Researcher: An aspartate at the end of a helix marks this site, which also takes in a largely nonpolar strand and nearby loops. The target is a phosphotransferase-like protein from Mycolicibacterium, and the binder is a nanobody, numbered sequentially along its chain.

Target: MTESAAPGRVVLLNGVSSSGKSTIARQLLADFETPWFHMGVDMIGAMRAERQTHDLDGVGLRHVLRRTRAGFHRAVAGMALAGNDIVMDHV

Starting binder: QVQLQESGGGLVQAGGSLRLSCAASGSISNAPYYGWYRQAPGKEREFVAGITKRGRTNYADSVKGRFTISRDNAKNTVYLQMNSLKPEDTAVYYCAVLVLRREGPSGPIYILEMYWGQGTQVTVSS

Co-folded model of the target and the binder:
Amino acid sequence: MTESAAPGRVVLLNGVSSSGKSTIARQLLADFETPWFHMGVDMIGAMRAERQTHDLDGVGLRHVLRRTRAGFHRAVAGMALAGNDIVMDHV
Amino acid sequence: QVQLQESGGGLVQAGGSLRLSCAASGSISNAPYYGWYRQAPGKEREFVAGITKRGRTNYADSVKGRFTISRDNAKNTVYLQMNSLKPEDTAVYYCAVLVLRREGPSGPIYILEMYWGQGTQVTVSS
């Protein structure tokens, strides 16, 4: 049985180029005094089966990407509600 | 409102040095991150150097040992000392700052927004 802790903070990185987001997130995490998570939507996409995704047509791919983004946002919310602090990025 | 003004660019011979400065204006207090990026003709903008609030630095492999980033929090200014310049360093150099914005929806969501300068040209001739 676990009672809710106070919700963690979610910090959204905005306006950062895709090539720099991971580097900035890693440095911010190293700069904080307490443990934070970096959660990026591309990390979730990397968990998806590669061949089956590649084989989708445009309609199928759009649906999968939409569901992935929606699920990612719910995952971030769940982590934060448990009291975790998160640096988040998405496209 | 945040504005960035780069200075210190110019033409220099290979092996030479330049020091770029970037003054940030507006309501900025101890920004969590400053960065320098560059864009050569026909290439994508690439990371050069970054510095955090506590002074942690990171560099692109191509500039390690030659470039040094530093910041002066009292002046809201970030610097890039560029030594041993090569023709491959020729690019427009952009300063960037992450600023905390509280424009998100109700609740514990915060936005770190990156603001960009207009760029300063660095040209390294053989």

Modeller: All structures and effects on binding here are computed, not measured. The binder's CDR2 meets that aspartate, target D31, while CDR1 rests on the same helix. CDR3 runs alongside the target strand, pairing backbone to backbone with its V10, L12 and N14.

Researcher: Is K53R+R56Y+M114Y likely to hurt the interaction?

Modeller: Yes, it is predicted to. Binder R56 had a salt bridge to target D31, which K53 only grazed, and binder M114 lay against target G15 and V16. Losing the bridge may matter, but the mutant cannot be placed reliably, so its contacts are unknown.

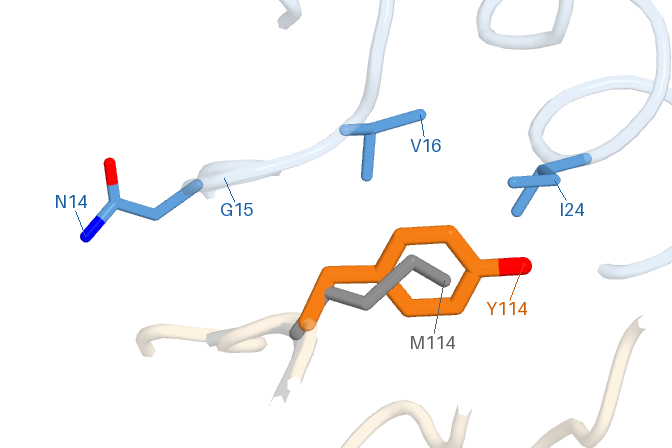
M114Y beside target N14, G15 and V16, with the old side chain gray, the new one orange and target residues blue. Dashes in these pictures mark polar contacts in a single prediction; only those that persist from model to model count as bonds in the text.

Researcher: Does Y33V+Y110R+E113P bind less or more avidly than the running best?

Modeller: Far less avidly, by prediction. Binder Y33 contacted target I24 and Q27, Y110 paired with the target strand, and E113 hydrogen-bonded to target N14. No dependable pose emerges, and the blame cannot be divided.

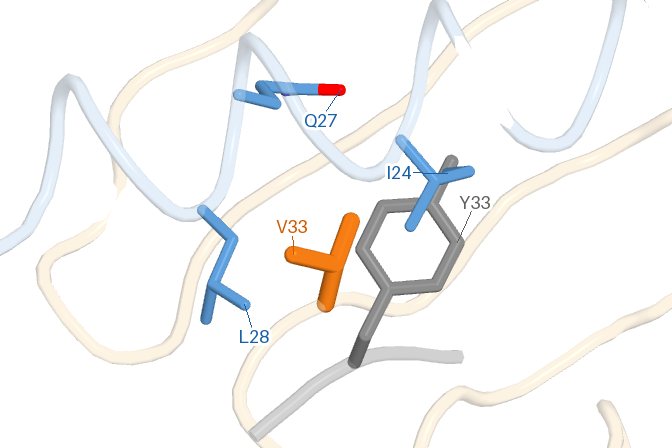
Y33V with target I24, Q27 and L28.

Researcher: Is L112Q an improvement or a regression?

Modeller: A large predicted regression. Binder L112, in CDR3, nestled against target V11 and L13. The mutant's placement is uncertain, but a polar amide probably suits that greasy patch poorly.

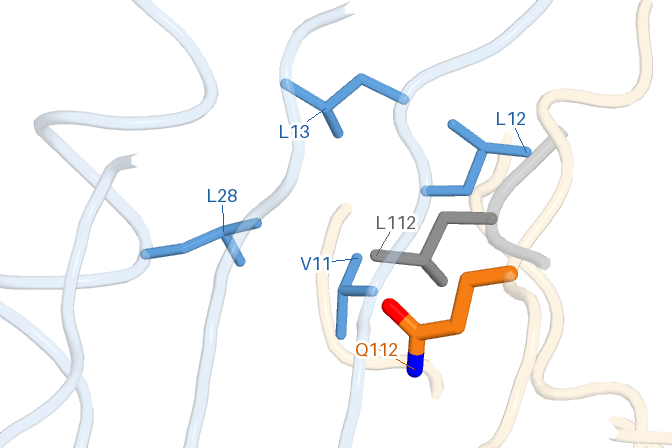
L112Q with target V11, L13 and L28.

Researcher: Would R54A+R56M+L112A hurt binding?

Modeller: No, it is expected to stay about the same, so the starting design stands. CDR2 loses its salt bridges to target E33 and D31, while binder A112 keeps the strand pairing and touches target L13. In this combination a small nonpolar residue is tolerated, suggesting that glutamine's problem is polarity.

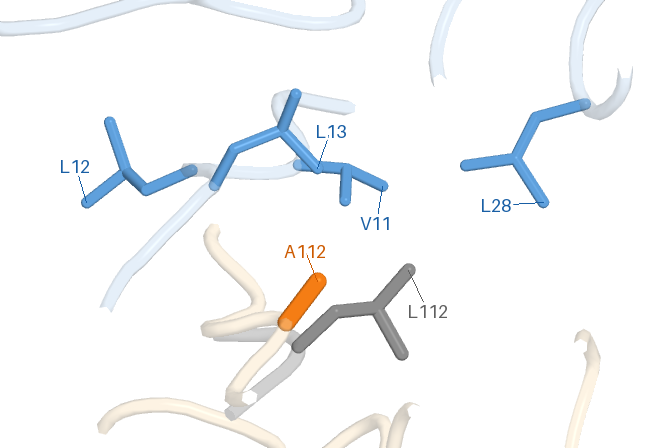
L112A with target V11, L13 and L28.

Researcher: Does the P32I mutant bind less or more avidly?

Modeller: Less avidly, as modelled. In CDR1, isoleucine presses on target L28, which proline only brushed. Other nonpolar contacts appear, but binder M114 and W116 lose hydrogen bonds to target N14 and G15. The extra packing may come at the expense of that end of the strand.

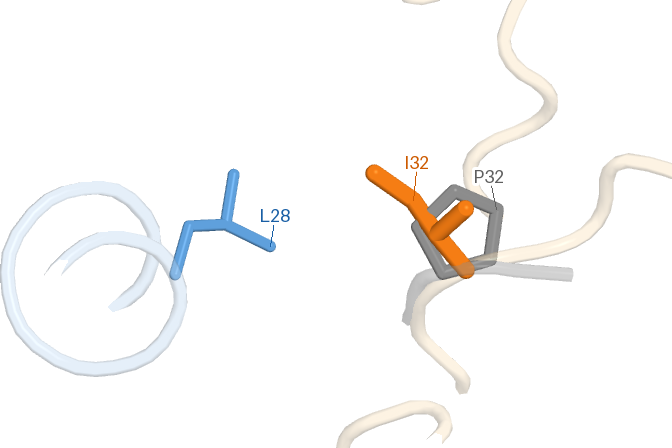
P32I with target L28.

Researcher: Is Y110F a step forward or back?

Modeller: Neither; it is predicted to be on par and is not kept. Either ring lies against target R9 with the same backbone pairing, so the hydroxyl appears dispensable.

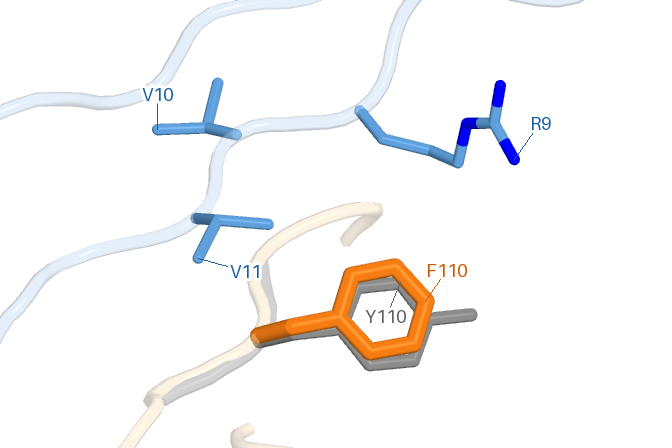
Y110F with target R9, V10 and V11.

Researcher: Is T52S+R56N+P108R likely to weaken the interaction?

Modeller: No, it is predicted to help, and becomes the running best. Binder S52 keeps the hydrogen bond to target D31, and N56 replaces the salt bridge with hydrogen bonds to target D31 and, through its backbone, Q27. Binder R108 reaches target P7, while framework Y37 and F47 gain contacts on the target loop from S17 to G20. Short polar groups may fit the helix well, though no substitution is isolated.

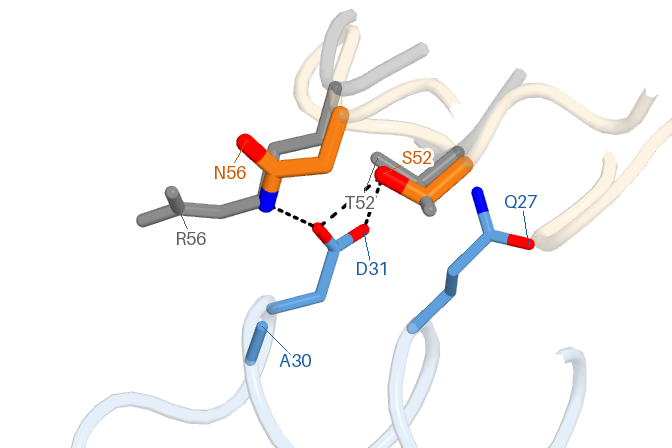
R56N and T52S with target Q27, A30 and D31.

Researcher: Does N58F+L98V+L112V bind less or more avidly than this running best?

Modeller: Less avidly, by prediction. Binder F58 touches target A30 in place of T23, and V98 meets target I24. Binder V112 loses contact with target V11 and the backbone bond to N14, and some framework contacts go too. Poorer strand pairing is one possible cause.

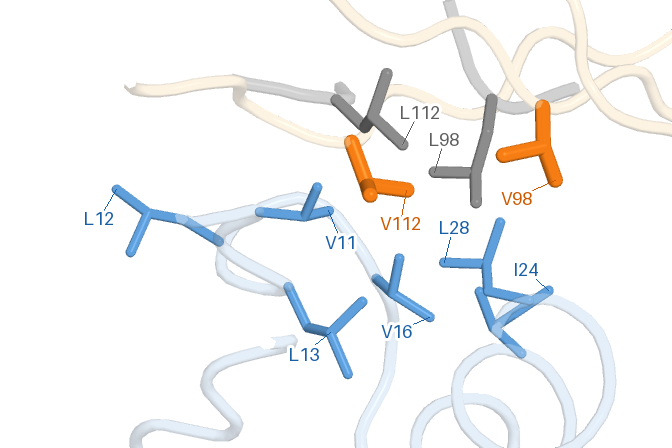
L112V and L98V with target V11, L13, V16 and I24.

Researcher: Is Y33W an improvement or a regression?

Modeller: A predicted improvement, and it is carried forward. Like tyrosine, tryptophan covers target I24 and Q27 and hydrogen-bonds to the latter, though contact with target L28 goes. Binder Y37 gains a hydrogen bond to target S19, while W116 loses its bond to target G15. The larger ring may help indirectly, by reseating the framework.

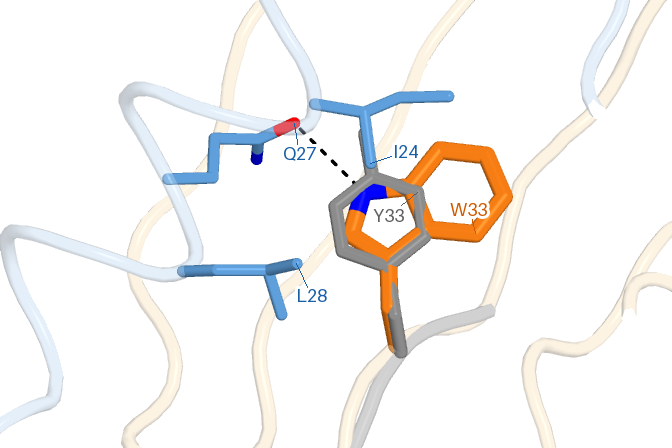
Y33W with target I24, Q27 and L28.

Researcher: Would I28T+Y110F+L112W hurt the interaction?

Modeller: No, it is expected to help, and all three are kept. Binder W112 retains leucine's contacts with target V11, L13 and L28 and extends to F32, preserving the strand pairing. Binder T28 has no lasting contact, and F110 behaves as tyrosine did. Fuller coverage of the nonpolar patch is plausibly the reason, although L112W is not tested alone.

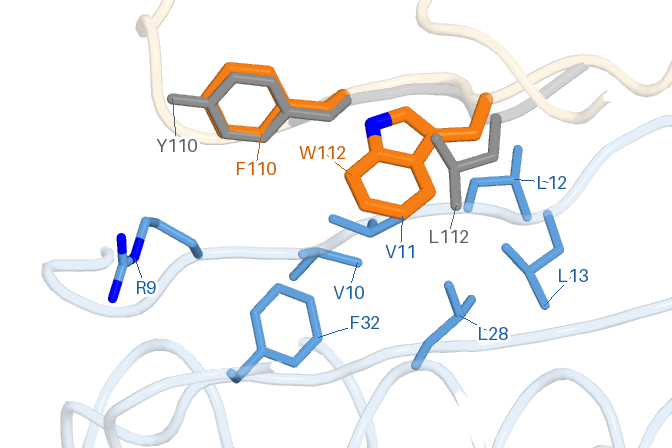
L112W and Y110F with target R9, V11, L13, L28 and F32.

Researcher: Does the R54K mutant bind less or more avidly?

Modeller: About equally, as modelled, so arginine stays. Lysine is also long and positive, and reproduces both the contacts with target D31 and the salt bridge to E33.

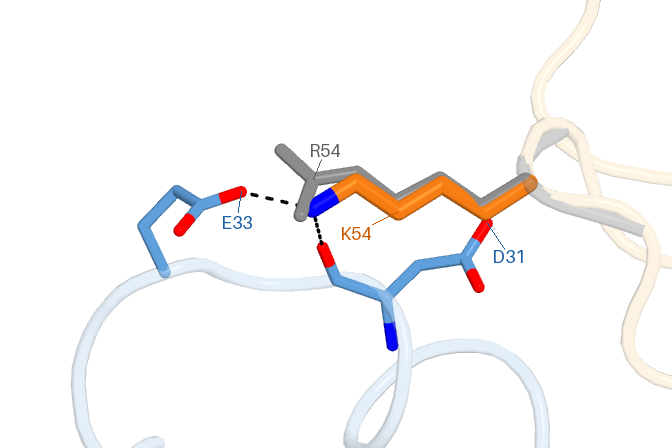
R54K with target D31 and E33.

Researcher: Is P32I+R54K+E113N a gain or a loss?

Modeller: A large predicted loss. Binder I32 again leans on target L28, K54 keeps the salt bridge, and N113 still hydrogen-bonds to target N14 but loses its packing there. Binder W33 also loses packing on target Q27. Given the earlier single mutants, P32I is a likelier culprit than R54K; the share of E113N is unknown.

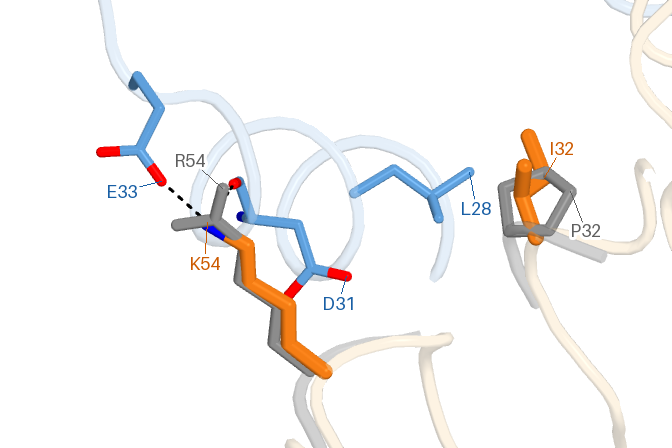
R54K and P32I with target L28, D31 and E33.

Researcher: Is L98I+R108S+F110P likely to hurt?

Modeller: Yes, predicted binding falls. The binder shifts, with its I98 now on target V11. Binder S108 loses the hydrogen bonds to target P7 and V10, and P110 loses the one to target L12. Proline generally fits strands poorly, so disturbed pairing may contribute.

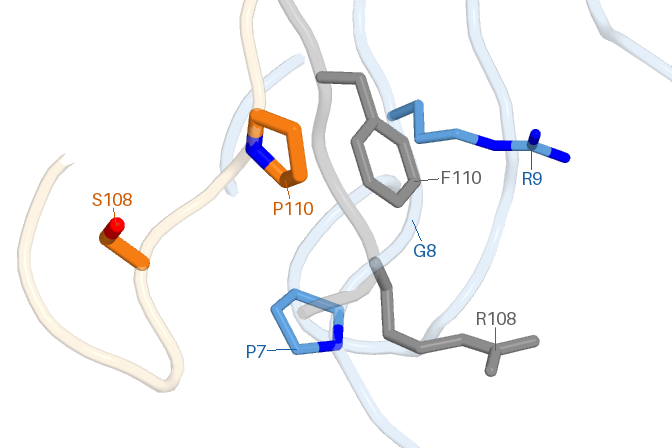
F110P and R108S near target P7, G8 and R9, with the old binder laid onto the new pose.

Researcher: Does W33V+R54N+L98W bind less or more avidly?

Modeller: Far less avidly, by prediction. Binder V33 still touches the helix but loses the hydrogen bond to target Q27, and neutral N54 gives up the bridge to target E33. Binder W98 meets target I24, while W112 leaves target F32. Lost polar contacts and crowding could both be involved.

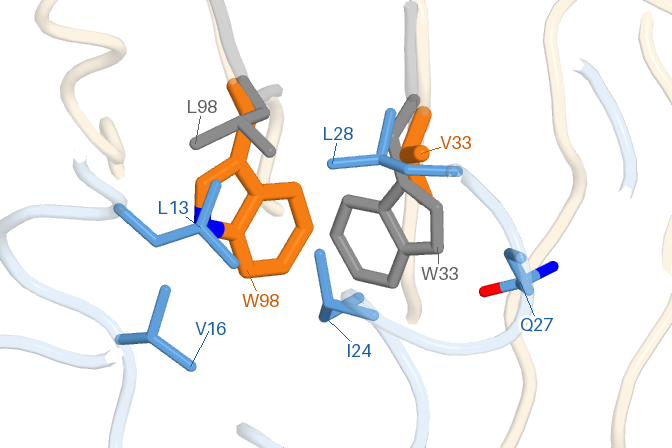
W33V and L98W with target I24, Q27 and L28.

Researcher: Is T57P+L98I+I111M an improvement or a regression?

Modeller: Neither; its computed binding is on par, and the running best stays. Binder P57 and I98 only skim the target, like their predecessors. Binder M111 gains packing on target N14, perhaps offsetting the hydrogen bond lost between binder N56 and target D31.

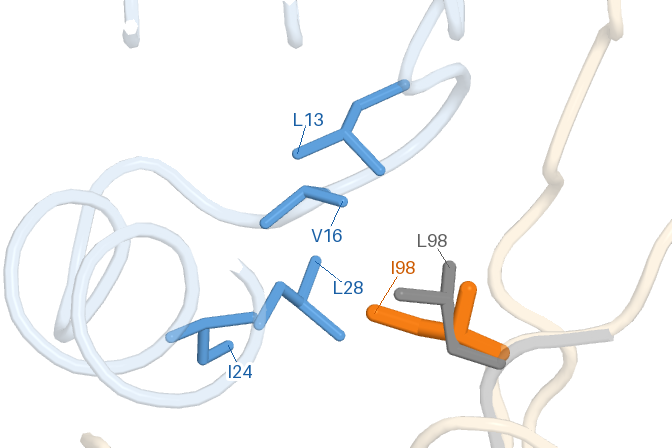
L98I with target L13, V16, I24 and L28.

Researcher: Would R54H+N56L+I109P hurt the interaction?

Modeller: Yes, it is predicted to hurt badly. Binder H54 lacks the bridge to target E33, and L56 sets a nonpolar group against target D31 where a hydrogen bond had been. Binder P109 touches target V10 instead of E3, and R108 loses its bond to target P7. Since CDR2 tolerated losing salt bridges earlier, the proline may contribute, but the contacts do not settle it.

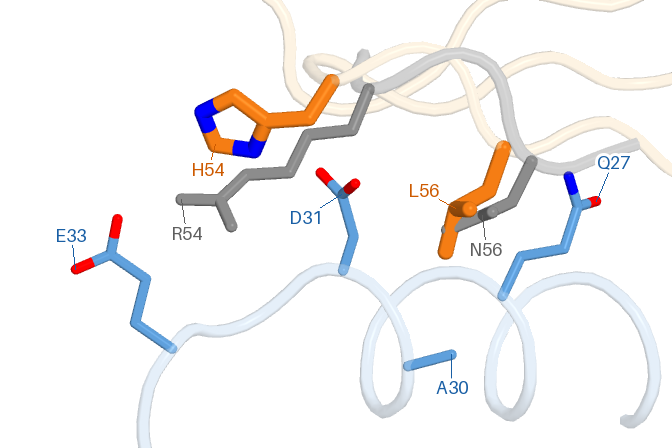
N56L and R54H with target Q27, A30, D31 and E33.

Researcher: Which design comes out best overall?

Modeller: The one carrying I28T+Y33W+T52S+R56N+P108R+Y110F+L112W. It is predicted to bind far better than the start, with a confidently modelled interface.

Final binder: QVQLQESGGGLVQAGGSLRLSCAASGSTSNAPWYGWYRQAPGKEREFVAGISKRGNTNYADSVKGRFTISRDNAKNTVYLQMNSLKPEDTAVYYCAVLVLRREGPSGRIFIWEMYWGQGTQVTVSS

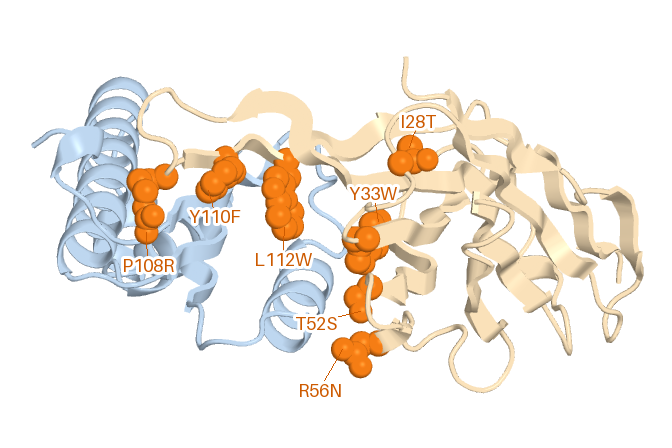
The whole final complex, with the target pale blue, the binder pale orange and side chains that differ from the start as orange spheres.

Researcher: What does this target want from a binder?

Modeller: The predictions favor a CDR3 whose backbone, at 108, 110, 112 and 114, pairs with target V10, L12 and N14. Tyrosine or phenylalanine serves at binder 110. Binder 112 faces a nonpolar patch, where tryptophan reaches furthest, although being nonpolar does not guarantee a gain.

Along the helix, they favor tryptophan at binder 33, over target I24 and Q27. The best design offers target D31 small polar side chains at binder 52 and 56, which arrived together with R108. Arginine and lysine serve equally at binder 54, opposite target E33, and framework aromatics Y37 and F47 cover the loop around target S19.

The predictions argue directly against glutamine at binder 112 and isoleucine at 32. Valine at binder 33 and proline at 109, 110 or 113 also look best avoided, though that evidence comes only from combined substitutions.